Side-chain swaps in a minibinder against phloem filament protein PP1

The target is phloem filament protein PP1 from Trifolieae, possibly a single domain of it: MKLQLFVLFVVLMSYADARKQPLSDGWSRIKDINNPHVIDIANFAVIEFNKQTGAKLKFEKVIKGESRLALAEDAIYRLIISTSNSVPNIFQAVVIENKLNHDRNLTSFILTH

The starting design is a 64-residue helical minibinder: SDELTKDLREILEIVEEMIPESIPMIQFISRQSSGEEAEEIIDELLDEIAYLSALRAIIKELLA

Backbone model:
């Protein structure tokens, strides 16, 4: 990376901080876990996990969840979900969604103890 | 200026590449490891993605 680009990168980082935008605002609890969008994210996570692993999990419900907004463009969801057709049946899923075009990525799907 | 615009687009391109490159790293760690240490590393990487996403939004705003 050229020195000019590095300096500009650092300036942009400082500008973001000066605007007091929450660049990393931590996790906020999802008040309504039955919100249709949250359910849609949970379904995406199970479907995507099945596609990636060959598993045949069936989504049952969201138990609890947290979200963080990365500003105007992306949201990150961390959901505890249950499946109806498996043992073990409680998982943590993390999904990143671009809020402008609704692209989604399943970043983790792990067993919760 | 044209030079600033060019530089902003170059940085935007780098940030746009870094976000998707971070996702396979998180996926790899989550499959390979469990427990509190792995969760901390994953949280740090998610913090990085959130930060890069904010920069992407700011750069796009400046280029608009």
């Amino acid at each position: 990376m050229k020195l000019q680009l590095f300096v500009l990168f650092v300036v942009l980082m400082s500008y973001a901080d000066a605007r007091k935008q929450p660049l990393s605002d931590g996790w906020s609890r999802i008040k309504d876990i039955n919100n249709p969008h949250v359910i849609d994210i949970a379904n995406f996570a199970v479907i995507e996990f099945n596609k990636q692993t060959g598993a045949k999990l069936k989504f049952e419900k969201v138990i609890k969840g947290e979200s963080r907004l990365a500003l105007a463009e992306d949201a990150i969801y961390r959901l505890i979900i249950s499946t109806s057709n498996s043992v073990p049946n409680i998982f943590q899923a993390v999904v990143i969604e671009n809020k402008l075009n609704h692209d989604r990525n399943l970043t983790s799907f792990i067993l919760t103890h | 200026s044209d030079e600033l615009t060019k530089d902003l687009r170059e940085i935007l391109e780098i940030v746009e590449e870094m976000i998707p490159e971070s996702i396979p790293m998180i996926q790899f760690i989550s499959r390979q490891s469990s427990g509190e240490e792995a969760e901390e590393i994953i949280d740090e990487l998610l913090d990085e993605i959130a930060y890069l996403s904010a920069l992407r939004a700011i750069i796009k705003e400046l280029l608009a």

The site includes a target helix bearing hydrophobic Leu5, Leu8, Phe9, Leu12 and Met13, and strands that mix nonpolar side chains with basic Arg68 and Arg78. Target Glu73 and Asp74 form an acidic patch where a loop meets a strand. The binder reaches these surfaces with both helices. All complexes here are modelled, and their binding outcomes are predicted rather than measured.

1. What D47E does to predicted binding is leave it about as it is. Binder Asp47, in the second helix, forms a salt bridge with target Arg68, and glutamate keeps that bridge despite its extra methylene. The starting design remains the running best.

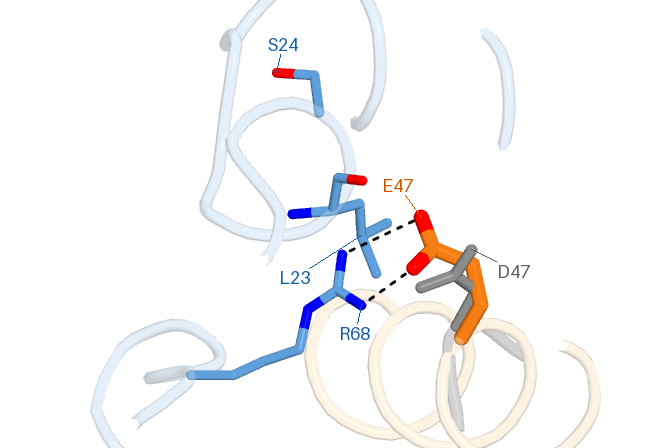
D47E near target Leu23, Ser24 and Arg68, with the old side chain gray, the new one orange and target residues blue. These views use one predicted model apiece and draw its polar contacts as dashes; a bond that most other predictions lack is treated as absent in the text.

2. Predicted engagement of the target by the R56E candidate wanes. Binder Arg56, in the second helix, forms salt bridges with target Glu73 and Asp74, whereas the candidate cannot be placed reliably. Reversing the charge probably turns attraction to this acidic patch into repulsion, and the swap is dropped.

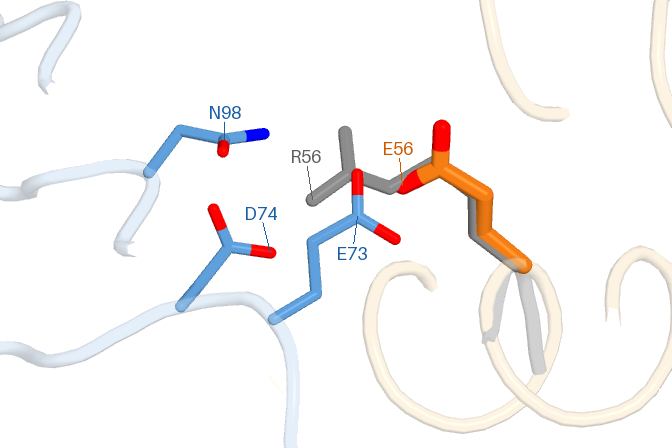
R56E laid onto the earlier design's pose, with target Glu73, Asp74 and Asn98.

3. Swap in A54K and the design ends up a stronger predicted binder. Binder Ala54, in the second helix, rests against target Leu23 and Leu71. Lysine instead lies along target Ala16 and Arg19 and hydrogen-bonds to their backbone, which suggests that its reach and polar tip are useful. Binder Val15 also meets target Phe9, and binder Tyr51 gains a hydrogen bond to target Asp17. This candidate becomes the running best.

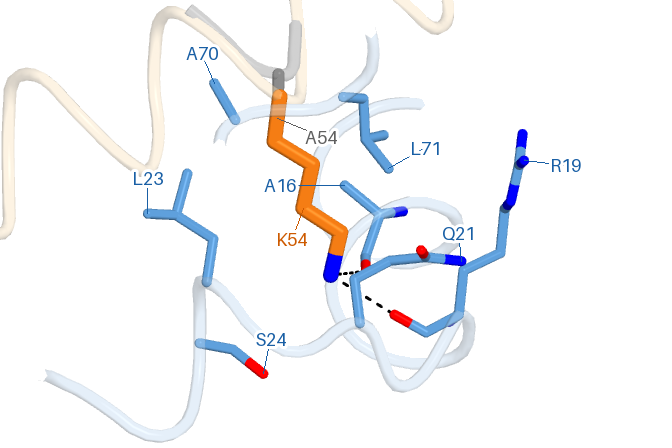
A54K with target Ala16, Arg19, Leu23 and Leu71.

4. With I58M in place, the modelled target is engaged worse than by the running best. Binder Ile58 touches target Tyr15, Ala16 and Arg19, and methionine gives up Arg19. The binder's first helix also loses contacts with target Leu8 and Leu12, so the stiffer, branched isoleucine may help seat the target helix. Isoleucine stays.

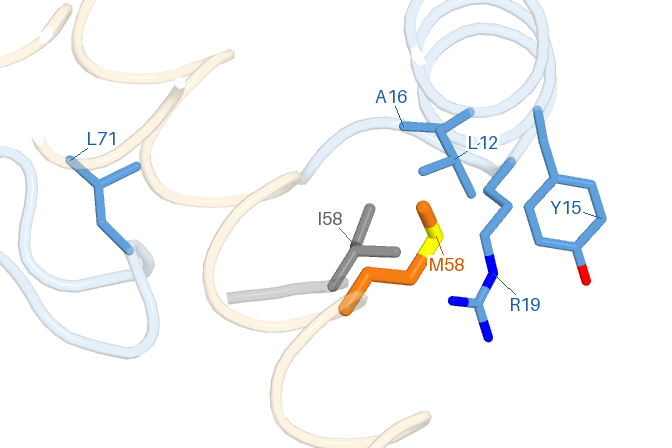
I58M with target Leu12, Tyr15, Ala16 and Arg19.

5. The predicted grip of the D47Y candidate on the target loosens sharply. Tyrosine cannot reproduce the salt bridge from binder Asp47 to target Arg68, and no dependable bound arrangement emerges. Since glutamate is tolerated here, lost charge or aromatic bulk is the likely cause. The swap is discarded.

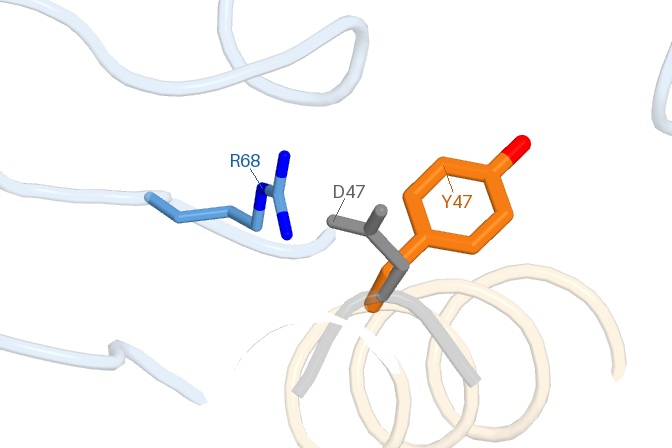
D47Y beside target Arg68.

6. What S53L, L55V and R56K together do to predicted binding is strengthen it. Binder Ser53 hydrogen-bonds to target Asp74, and leucine trades that bond for wider packing against target Leu71, Asp74 and Ile76. At binder position 55, valine touches target Met13 where leucine touches Phe9 and Leu12, while binder Lys56 preserves the bridges to the acidic patch. Elsewhere, binder Glu39 gains a hydrogen bond to target Thr112 and binder Tyr51 loses its bond to target Asp17. No swap can be credited alone, and all three enter the running best.

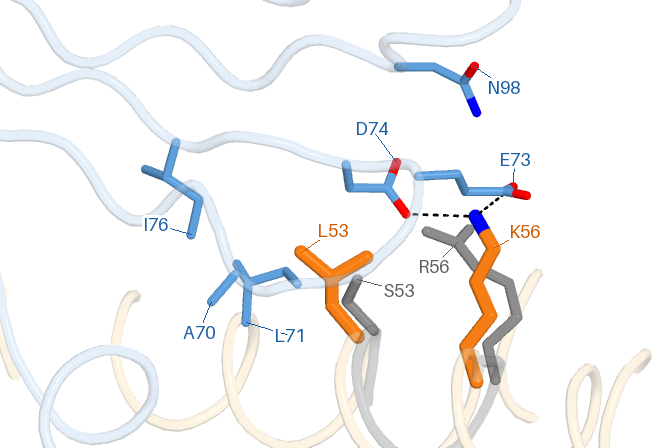
R56K and S53L with target Leu71, Glu73, Asp74 and Ile76.

7. Computed engagement by the candidate carrying I23V, D43F and Y51N falls steeply. In the running best, binder Ile23 lies against target Asn105 and Thr107, binder Asp43 pairs with target Arg78, and binder Tyr51 contacts target Met13 and Asp17, hydrogen-bonding to the former's backbone. The candidate has no trustworthy placement. Reduced packing and a lost charge pair may both contribute, but their effects cannot be separated, and none of the swaps is kept.

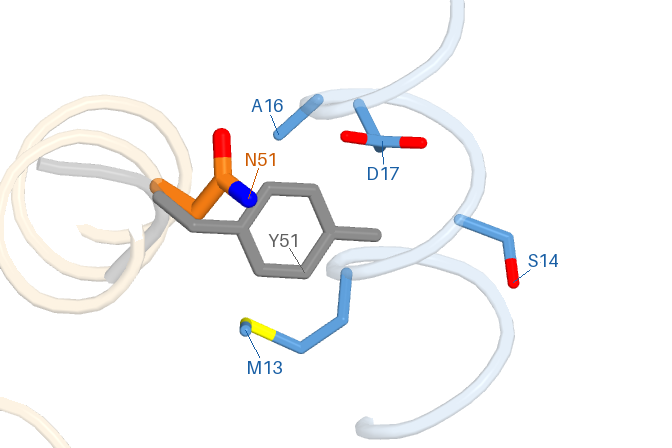
Y51N with target Met13, Ser14, Ala16 and Asp17.

8. Swap in K60R and the design ends up a weaker predicted binder. Arginine retains the packing and salt bridge that binder Lys60 makes with target Glu73. However, binder Ser30 and Ile42 part from target Ser108, and binder Lys56 loses its packing against target Glu73. The larger charged group may disturb the fit indirectly, and lysine stays.

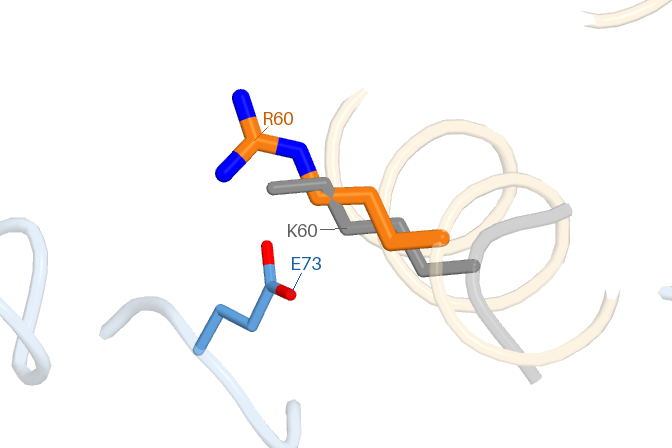
K60R beside target Glu73.

9. With A50H in place, the target is predicted to be engaged better than by the running best. Binder Ala50, in the second helix, reaches only target Arg68, while histidine also contacts target Asp25, Leu71 and Ile76. The ring plausibly fills a partly polar, partly hydrophobic space that alanine leaves open. Binder Ala57 also meets target Ala72. Although binder Glu16 now lies near the like charge of target Glu73, the swap is carried forward.

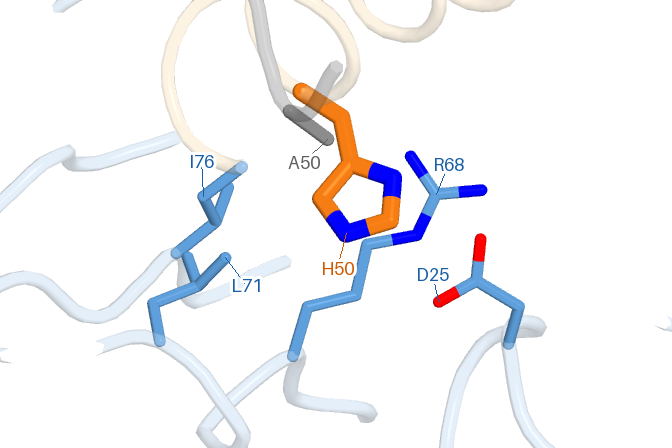
A50H with target Asp25, Arg68, Leu71 and Ile76.

10. The modelled grip of the Y51M candidate neither tightens nor loosens appreciably. Methionine keeps the contacts of binder Tyr51 with target Ala16 and Asp17 but loses the packing and backbone hydrogen bond at target Met13. New contacts from binder Leu52 and Val55 to the target helix may compensate. The running best keeps tyrosine.

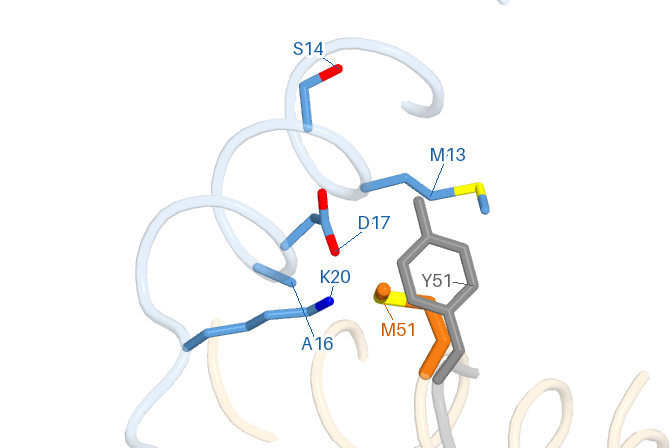
Y51M with target Met13, Ala16, Asp17 and Lys20.

11. What E39Q does to predicted binding is weaken it. Binder Glu39, early in the second helix, leans on target Ile110 and hydrogen-bonds to target Thr112, whereas glutamine only grazes target Gln92 and Ile110. Binder packing against target Thr107 and Ser108 also thins, although binder His50 gains a hydrogen bond to target Arg68. The carboxylate may be the better acceptor for anchoring this edge, and it is retained.

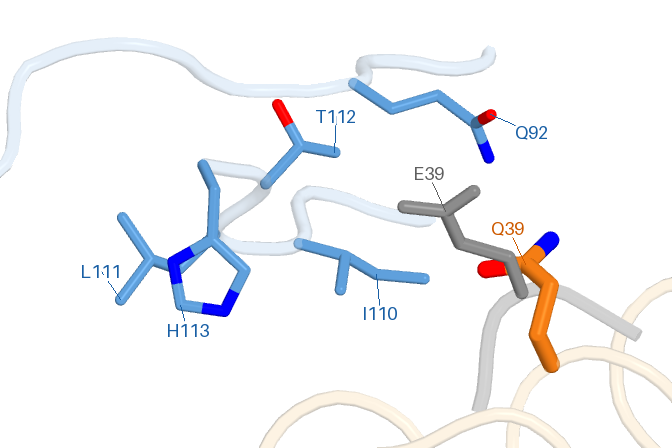
E39Q with target Gln92, Ile110 and Thr112.

12. Predicted engagement by the candidate combining L8F, I11M and A57E wanes greatly. In the binder's first helix, Phe8 adds contacts with target Val11 and Leu12, but Met11 loses those of isoleucine with target Leu5 and Phe9. Where binder Ala57 touches only target Ala72, glutamate hydrogen-bonds to the target backbone from Leu71 to Asp74, bringing its charge close to that aspartate. Repulsion or lost hydrophobic packing may outweigh the new bonds, though no swap is isolated. All are dropped.

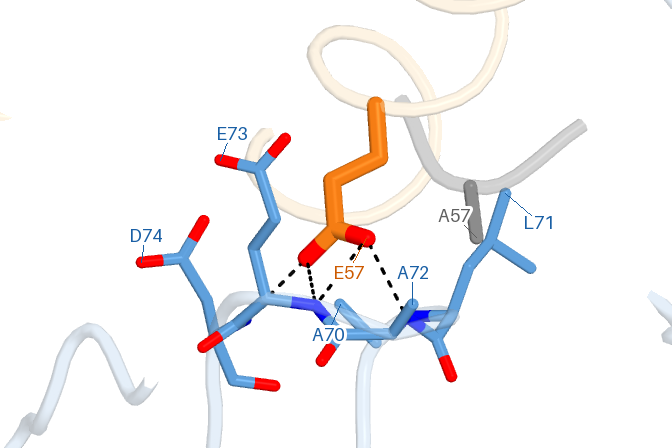
A57E with target Ala70, Leu71, Ala72, Glu73 and Asp74.

13. Swap in L8P, D43L and L46A and the design ends up a far weaker predicted binder. Beforehand, binder Leu8 touches the target's own Leu8, binder Asp43 bridges to target Arg78, and binder Leu46 covers target Val94. Afterwards, the modelling settles on no convincing complex. Proline could distort the first helix, leucine removes a charge and alanine shortens a hydrophobic side chain, so any could be responsible. The running best is unchanged.

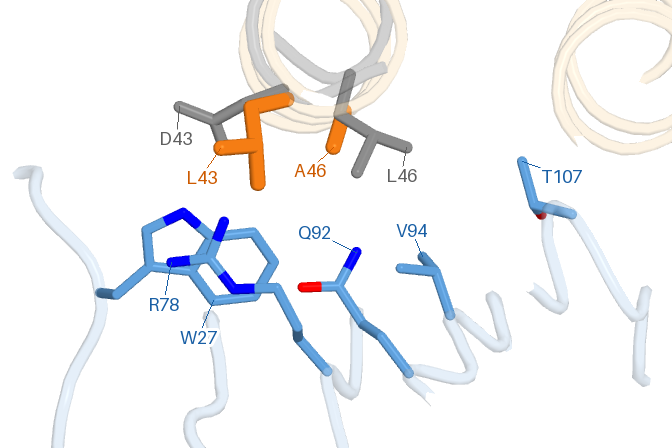
L46A and D43L laid onto the earlier design's pose, with target Trp27, Arg78 and Val94.

14. With P20S in place, the modelled target is engaged better than by the running best. Neither proline nor serine at this first-helix position touches the target consistently, so direct contacts do not explain the gain. Removing proline may let the helix settle differently: binder Ile23 now reaches target Ile96, and binder Gln27 recovers a backbone-to-backbone hydrogen bond with target Thr107. The swap is kept.

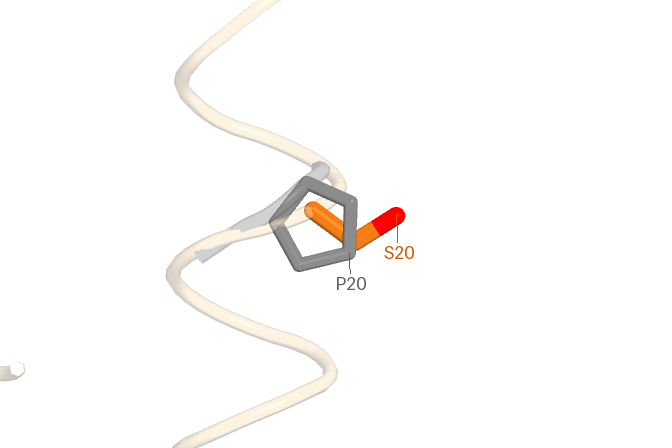
P20S, with no target residue close enough to be drawn.

15. The predicted grip of the K60R candidate, built on the updated running best, loosens. Arginine again preserves the salt bridge of binder Lys60 with target Glu73. Binder Ser30 loses a hydrogen bond to the backbone of target Phe109, while binder Lys54 gains one to that of target Ala16. These contacts offer no clear explanation, and lysine stays.

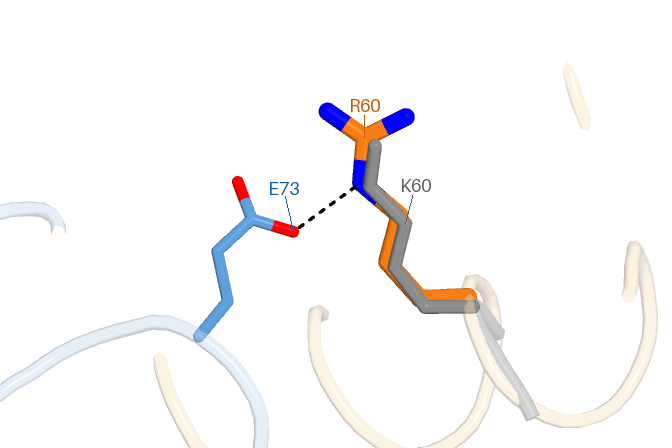
K60R beside target Glu73.

16. What I26V does to predicted binding is leave it essentially unchanged. Binder Ile26, in the first helix, sits against target Thr107, as does the smaller, similarly branched valine. Binder Ile49 loses touch with target Ile96 at little apparent cost. The swap is not adopted.

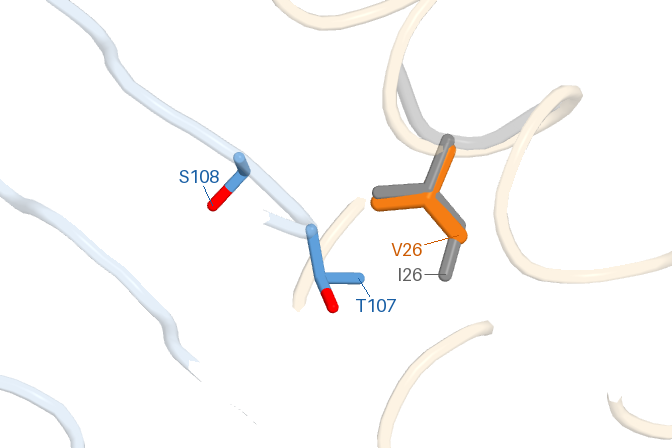
I26V with target Thr107 and Ser108.

The best design overall is candidate 14, which carries P20S, A50H, S53L, A54K, L55V and R56K. It has a confidently modelled interface and is predicted to bind far better than the start: SDELTKDLREILEIVEEMISESIPMIQFISRQSSGEEAEEIIDELLDEIHYLLKVKAIIKELLA

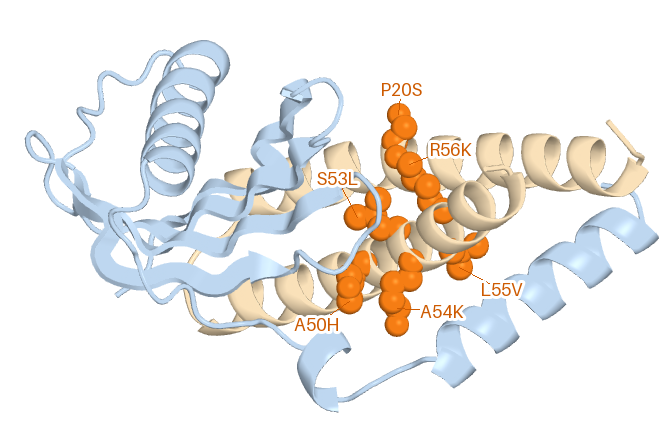
The whole final complex, with the target pale blue, the binder pale orange and the side chains that differ from the start as orange spheres.

The predictions favor a binder that covers the target helix with hydrophobic side chains, notably binder Ile11, Val15, Ile58 and Ile59. Along the target strands, binder Ile23, Ile42 and Leu46 supply packing, while binder Gln27 and Ser30 bond to the backbone. Charges are best matched: an acid at binder position 47 for target Arg68, a base at 56 for target Glu73 and Asp74, and lysine at 60 for target Glu73. Binder Asp43 opposite target Arg78 and binder Leu53 beside target Leu71 and Ile76 also appear suitable, although neither is tested alone.

The predictions further favor binder Glu39 near target Thr112, His50 over alanine, Ser20 over proline, and Lys54, which in the final model pairs with target Asp25. Binder positions 26 and 51 tolerate valine and methionine, respectively. The models disfavor an acid at binder position 56, tyrosine at 47, and even the seemingly mild E39Q, I58M and K60R.